The site on the LexA repressor from Actinomycetota posed a mixed chemical problem. Aromatic and aliphatic side chains lay among lysines, glutamates and exposed backbone, so a binder had to cover greasy surface while giving nearby polar groups suitable partners. The starting binder was a 66-residue miniprotein with two helices.

Target sequence: MAKKEGLTEKQSAFLKEIYRFISEKKYPPSIRELASISGFSSPRGASDHLNMLARKGYVQRNPSPRSLRLTEKAFWYLKVPNPFSDDNVMYLPLLGRIAAGKPVFAEENISEYVPVSKHIMGRAEGQFILKVRGDSMSGDHIVDGDMLIVKIQDTAENGDIIAALLNDEAVVKRFYRRSDGTVELISSNPLYEPIVVKDAIKIQGKVIAIYRSIY

Starting binder: SEAARRRAEEARQELEKAEAKLEAAIEEAEDEDLSPEQRRRIRNLIYGAMYVARVLRSLIERLEAQ

Modelled complex:
Amino acid sequence: MAKKEGLTEKQSAFLKEIYRFISEKKYPPSIRELASISGFSSPRGASDHLNMLARKGYVQRNPSPRSLRLTEKAFWYLKVPNPFSDDNVMYLPLLGRIAAGKPVFAEENISEYVPVSKHIMGRAEGQFILKVRGDSMSGDHIVDGDMLIVKIQDTAENGDIIAALLNDEAVVKRFYRRSDGTVELISSNPLYEPIVVKDAIKIQGKVIAIYRSIY
Amino acid sequence: SEAARRRAEEARQELEKAEAKLEAAIEEAEDEDLSPEQRRRIRNLIYGAMYVARVLRSLIERLEAQ
């Protein structure tokens, strides 16, 4: 008999149950769900088995609910495909507003979640979507209805297109800092005058992509 | 620092909301009578809430390391 790669039959069966759940449901199980489907009398028994699998490199998890992930080692061991072969898609929050004094990912800011291609966004983490209203940035080919992918950051360089809070409202403008330290927020539409920032601005992020559906 | 601790606490409150939203969406997904459009919307919500939770947890870790 071929030597097992460090899993007992019980551990292997448990790993298969995890794979089956994820393949069917398309999301990771809770500890209680694992206990139920695997015949453990308590969540502790399932948690102990998960810790063993994690130590052996077959799963990863953290204290967050449903944080469980199978590793490539698990897929190789089970000889099965990764059911999340959509590593090229992210689900980003579309913000309907940005509330002053709240984290940008505050639940009240989020109106929906939009799948987007990672090919467009690169590897930056901490991104969100703003939908463009109006034509103040039309000179940069940003038009009403565009979806802007914004990378969360609190700094900007000259020429960056940023999302910032002014008077508790999100604006999208081109950032420019003069040599005397004065900050201007510039519309790329000559019908709109630059905004000279007299106080500190609250930069929410840098626009890194424009996503437009033409139908 | 006190500022970092306050920001971390605010992020934890939002993390709890994202986790609650995730669990509610998973419960809704168990409804066998959902239309394809409803299933797609719930899938977006599940994966979006998981993404938001991951970002918030990363932020909390960075703030608590200060």
């Amino acid at each position: 008999m071929a030597k097992k790669e460090g899993l007992t039959e019980k551990q292997s069966a448990f790993l298969k149950e995890i794979y089956r759940f994820i393949s069917e449901k398309k999301y990771p199980p809770s500890i209680r769900e694992l206990a139920s489907i695997s015949g453990f009398s308590s969540p502790r028994g399932a948690s102990d088995h998960l810790n063993m699998l994690a130590r052996k490199g077959y799963v990863q998890r953290n204290p967050s609910p449903r944080s469980l992930r199978l590793t490539e080692k698990a897929f190789w061991y089970l000889k099965v495909p990764n059911p999340f072969s959509d590593d090229n898609v992210m689900y980003l929050p579309l913000l309907g507003r940005i509330a002053a004094g709240k984290p940008v990912f505050a639940e009240e800011n989020i109106s929906e979640y939009v799948p987007v291609s990672k090919h467009i966004m690169g590897r930056a983490e901490g991104q969100f979507i703003l939908k463009v209203r109006g034509d103040s940035m039309s000179g940069d080919h940003i038009v009403d209805g565009d979806m802007l992918i914004v990378k969360i950051q609190d700094t900007a360089e000259n020429g960056d297109i940023i999302a910032a809070l002014l008077n508790d409202e999100a604006v999208v403008k081109r950032f420019y800092r003069r040599s005397d330290g004065t900050v201007e927020l510039i519309s790329s539409n000559p019908l709109y005058e630059p905004i000279v920032v007299k106080d500190a601005i609250k930069i929410q992020g840098k626009v890194i992509a424009i996503y437009r559906s033409i139908y | 620092s006190e500022a970092a601790r306050r920001r971390a606490e605010e992020a934890r409150q939002e993390l709890e909301k994202a986790e609650a939203k995730l669990e509610a969406a998973i419960e809704e997904a168990e409804d066998e009578d959902l239309s394809p459009e409803q299933r797609r919307r719930i899938r977006n919500l599940i994966y979006g809430a998981m993404y938001v939770a991951r970002v918030l947890r990363s932020l909390i870790e960075r703030l608590e390391a200060q």

All structures and binding effects described here were computed, and none was measured.

## Step 1: A18->V/E23->D

On the binder's first helix, A18 had no steady contact, while E23 packed against target R66 and formed a salt bridge with it. Predicted binding went up, and both substitutions were carried forward.

The pose shifted: D23 paired with target K79, and V18 grazed target Y113. Binder L22 and I26 gained packing on target K79 and W76, and binder R43 bridged to target E72, although contacts with target F84 and F105 were lost. The new seating probably mattered, but neither substitution could be credited alone.

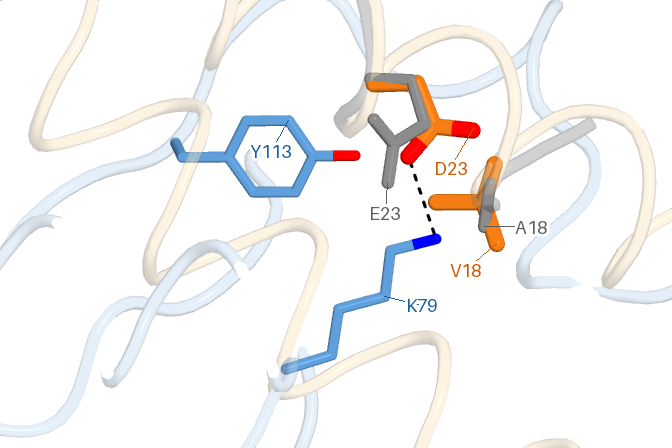
A18->V/E23->D near target K79 and Y113, with the old binder laid onto the new pose, old side chains gray, new ones orange and target residues blue. Each close-up shows one of several predicted models, with close polar atoms joined by dashes; some don't hold up in repeat predictions, and the text doesn't count them.

## Step 2: K21->Q

Binder K21, in the first helix, packed on target E107 and formed a salt bridge with it. With K21->Q, predicted affinity fell, and lysine stayed.

Q21 only brushed target Y113. The pose moved, breaking the binder's salt bridges to target K79 and E72 as well. A neutral amide cannot replace the charge pair, which may have helped hold the helix in register.

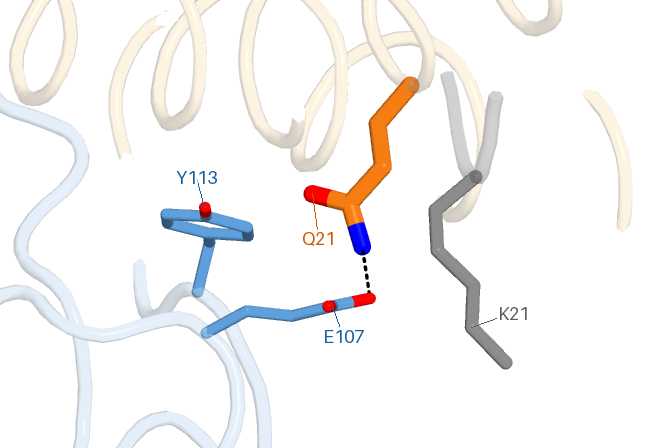
K21->Q with target E107 and Y113.

## Step 3: K17->A/M50->F

Binder K17 lay against target E107, close to the like charge of target K102. M50, in the second helix, packed on target K79 and V80. The edited binder was predicted to bind far less strongly and was dropped.

No reliable pose emerged. Lost lysine packing or crowding by the rigid phenyl ring could each have been responsible.

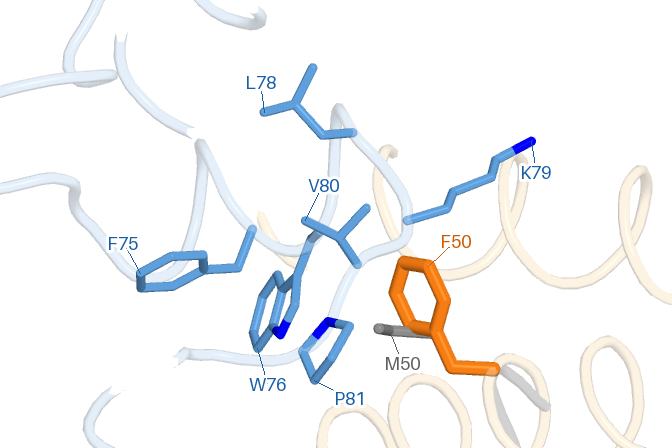
M50->F, laid onto the earlier design's pose, with target W76, K79 and V80.

## Step 4: A29->L/Y47->F

Binder A29 packed on target W76. Binder Y47 hydrogen-bonded to target E72 and W76 and packed against both, as well as target Y91. The computation placed this pair far below the best design so far, and it was discarded.

In a shifted pose, F47 retained only Y91, L29 had no steady partner, and binder I26 left W76. Removing the tyrosine hydroxyl plausibly released a polar anchor, though leucine may also have been too large beside W76.

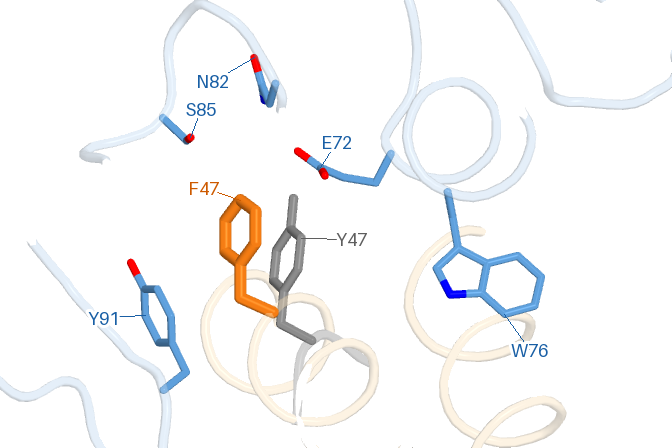
Y47->F with target E72, W76 and Y91.

## Step 5: E14->R

Binder E14, in the first helix, packed on target P103 and A106 and hydrogen-bonded to the backbone of target E107. Predicted binding dropped sharply, so glutamate stayed.

The variant had no trustworthy pose. Arginine cannot accept a hydrogen bond from a backbone NH as a carboxylate can, and it may have been repelled by target K102.

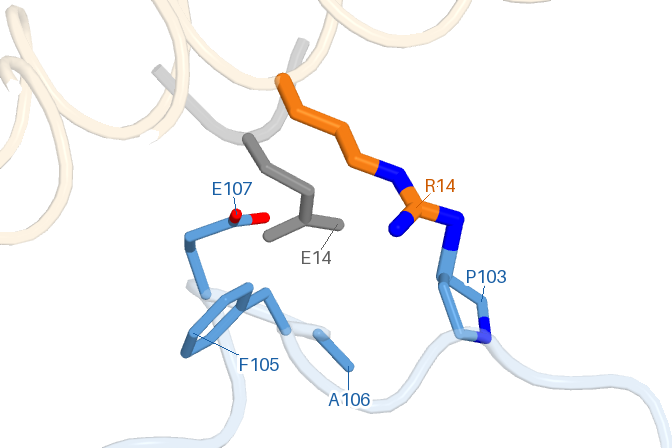
E14->R with target P103, F105, A106 and E107.

## Step 6: E19->Q/A49->V

Binder E19 and A49 made only glancing contact with target K79 and Y113, respectively. With these substitutions, modelled affinity fell, and neither was kept.

Q19 still skimmed K79, while V49 packed on Y113. The added packing did not explain the loss; weaker attraction to the lysine or valine's poorer helix propensity might have.

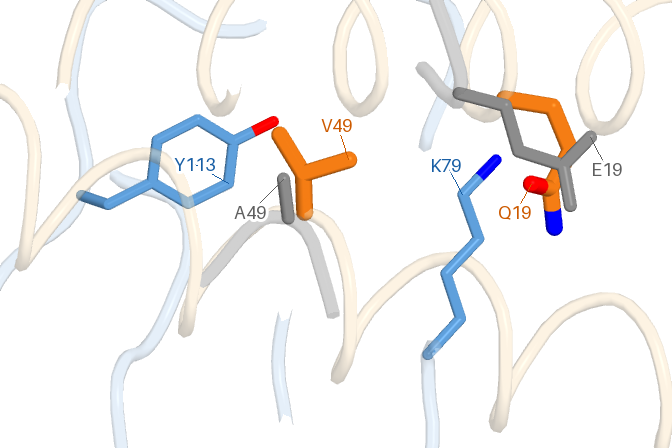
E19->Q/A49->V with target K79 and Y113.

## Step 7: E14->Y/I46->V

Binder E14 held the target loop through P103, A106 and the E107 backbone, while binder I46 packed on target W76. This variant was expected to bind less strongly and was set aside.

Y14 packed on target K102, P103 and A106 but lacked the backbone hydrogen bond, and V46 still reached W76. The missing bond was the likelier cause, though the pairing left that open.

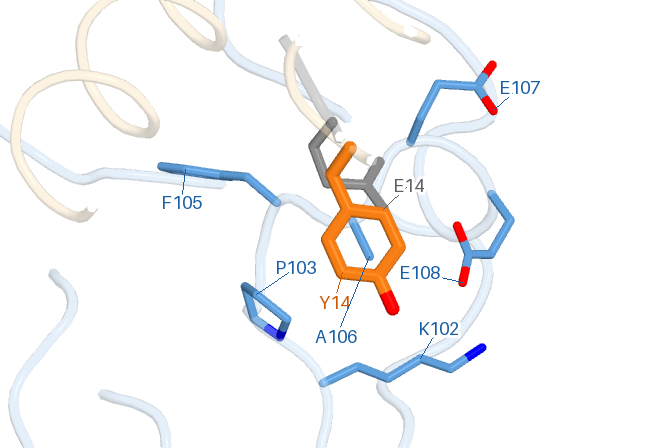
E14->Y with target K102, P103, A106 and E107.

## Step 8: L45->F/A49->V

On the binder's second helix, L45 packed on target Y113 and A49 grazed it. The prediction ranked the pair below the best design so far, which stood.

F45, V49 and binder V52 all packed on Y113, and binder Y51 regained target F105. More contact brought no benefit, for reasons the contacts did not reveal.

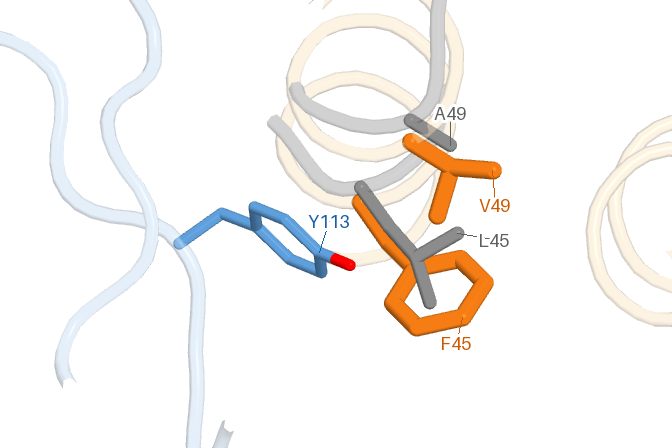
L45->F/A49->V with target Y113.

## Step 9: L45->Y/M50->L

Binder L45 rested on target Y113, and binder M50 on target K79 and V80. Computed binding went down, and both substitutions were rejected.

Y45 kept Y113, joined by binder V52, while L50 touched only K79. Both aromatic replacements at position 45 had now accompanied losses, suggesting that leucine fitted better, although neither was tested alone.

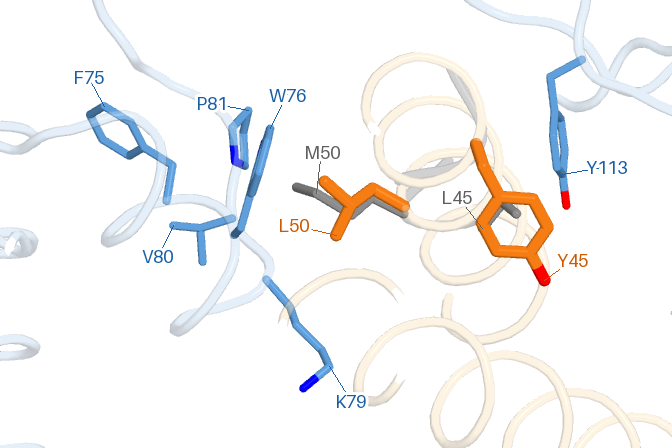
L45->Y/M50->L with target K79, V80 and Y113.

## Step 10: E14->W

Binder E14 contacted target P103 and A106 and bonded to the target E107 backbone. With E14->W, predicted affinity fell steeply, and the substitution was dropped.

No pose could be assigned with confidence. The bulky indole probably could not reproduce the carboxylate's hold on the loop.

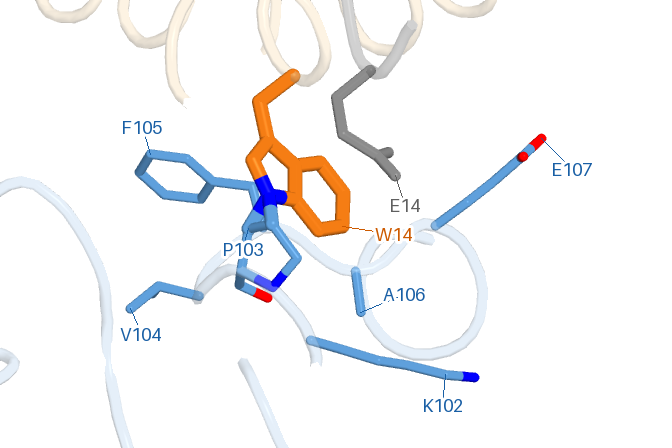
E14->W with target P103, A106 and E107.

## Step 11: V55->Y

Binder V55, late in the second helix, packed only on target F105. The edited binder was predicted to bind more strongly and became the best design so far.

Y55 kept F105 and extended to target G126 and I152. The longer aromatic side chain apparently covered hydrophobic surface beyond valine's reach, and here the gain belonged to a single substitution.

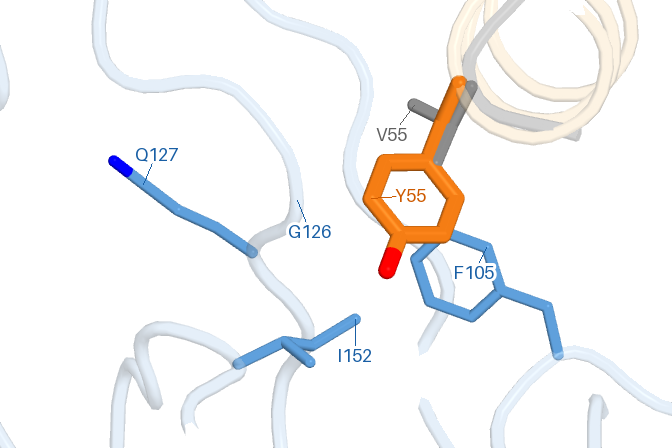
V55->Y with target F105, G126 and I152.

## Step 12: E14->D

In the updated design, binder E14 packed on target A106 and still bonded to the target E107 backbone. The calculation put E14->D below the best design so far, so glutamate remained.

D14 merely brushed target P103, F105 and A106, and the hydrogen bond was gone. Since the charge was preserved, the position seemed to need glutamate's reach too.

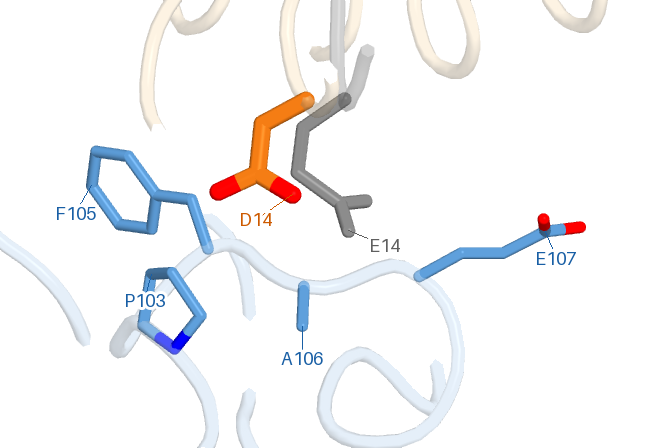
E14->D with target P103, F105, A106 and E107.

## Step 13: K17->S/G48->I

Binder K17 packed on target E107, while G48, in the second helix, lightly touched target Y91 and Y113. Predicted binding declined heavily, and the pair was discarded.

There was no dependable pose to inspect. Isoleucine may have crowded a close approach permitted by glycine. However, both variants that shortened K17 had lost their pose, so the lysine could also have mattered.

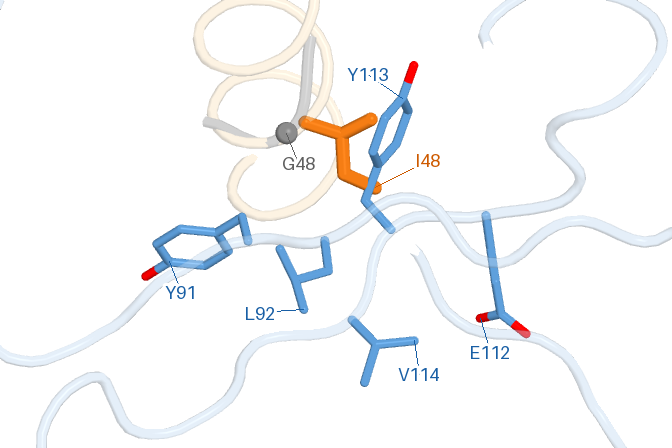
G48->I, laid onto the earlier design's pose, with target Y91 and Y113.

## Step 14: I46->A/Y55->W

Binder I46 packed on target W76, and binder Y55 on target F105, G126 and I152. With this pair, predicted affinity stayed about where it was, and the earlier design was retained.

A46 and W55 kept the same partners. Binder E19 and I26 gained packing on target K79 and K73, and binder R43 hydrogen-bonded to target Y91. Both positions appeared tolerant, unless opposing effects cancelled.

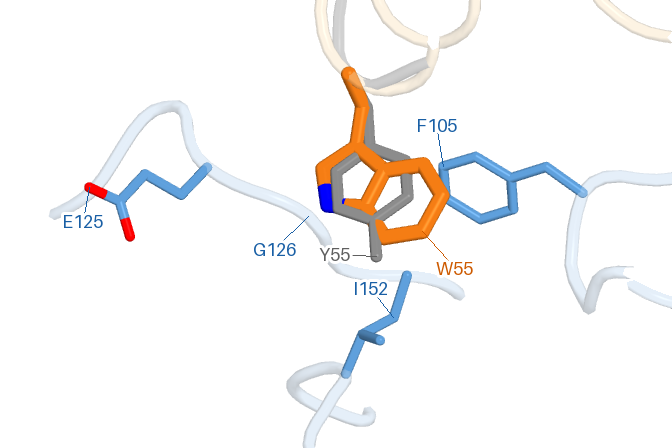
Y55->W with target F105, G126 and I152.

## Step 15: M50->Q/L56->G

Binder M50 packed on target K79 and V80, and binder L56 just reached target F105. This variant was predicted to bind more strongly, and both substitutions were kept.

Q50 had no steady contact, G56 stayed marginal, and binder L22 left K79. Elsewhere, binder E14 gained a salt bridge to target K102 and packing on F105, while binder R43 hydrogen-bonded to target Y91. A small reseating may have improved these contacts, but which substitution helped was unresolved.

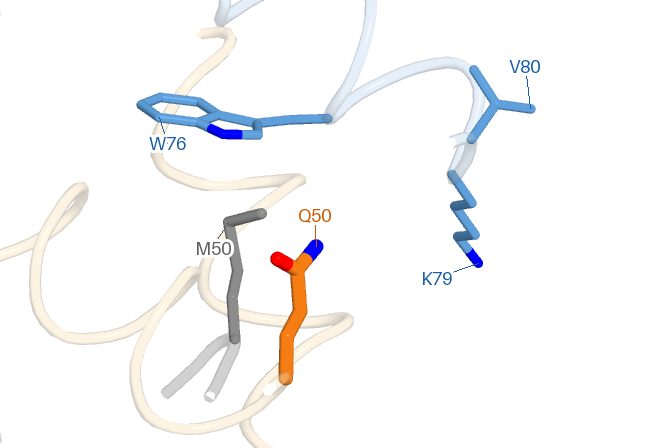
M50->Q with target W76, K79 and V80.

## What the predictions favored

The best design overall carried A18->V/E23->D/M50->Q/V55->Y/L56->G. It had a confidently modelled interface and was predicted to bind far better than the starting binder.

Final binder: SEAARRRAEEARQELEKVEAKLDAAIEEAEDEDLSPEQRRRIRNLIYGAQYVARYGRSLIERLEAQ

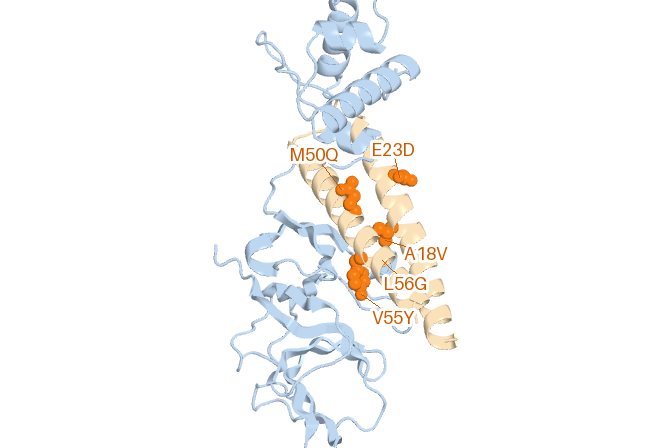
The final complex, with the target pale blue, the binder pale orange and side chains that differ from the start shown as orange spheres.

The clearest preferences were for glutamate at binder position 14, reaching the target E107 backbone and K102; lysine at 21, which paired with E107 when tested; and a large aromatic at 55, covering target F105, G126 and I152. Paired substitutions also supported tyrosine at binder position 47, bonding to target E72 and W76, lysine at 17 and aspartate at 23, opposite target K79. Binder Y51 and R43 were never varied, but Y51 packed on target M90, L92 and P93 and bonded to the G126 and Q127 backbone, while R43 bridged to target E72.

The predictions argued against replacing binder E14 or neutralizing K21 and, less certainly, against adding bulk at binder positions 45, 48 and 49 around target Y113. Binder position 50 did not need a hydrophobic side chain. Overall, they favored keeping the polar anchors at the right reach and adding aromatic surface toward target F105 and I152.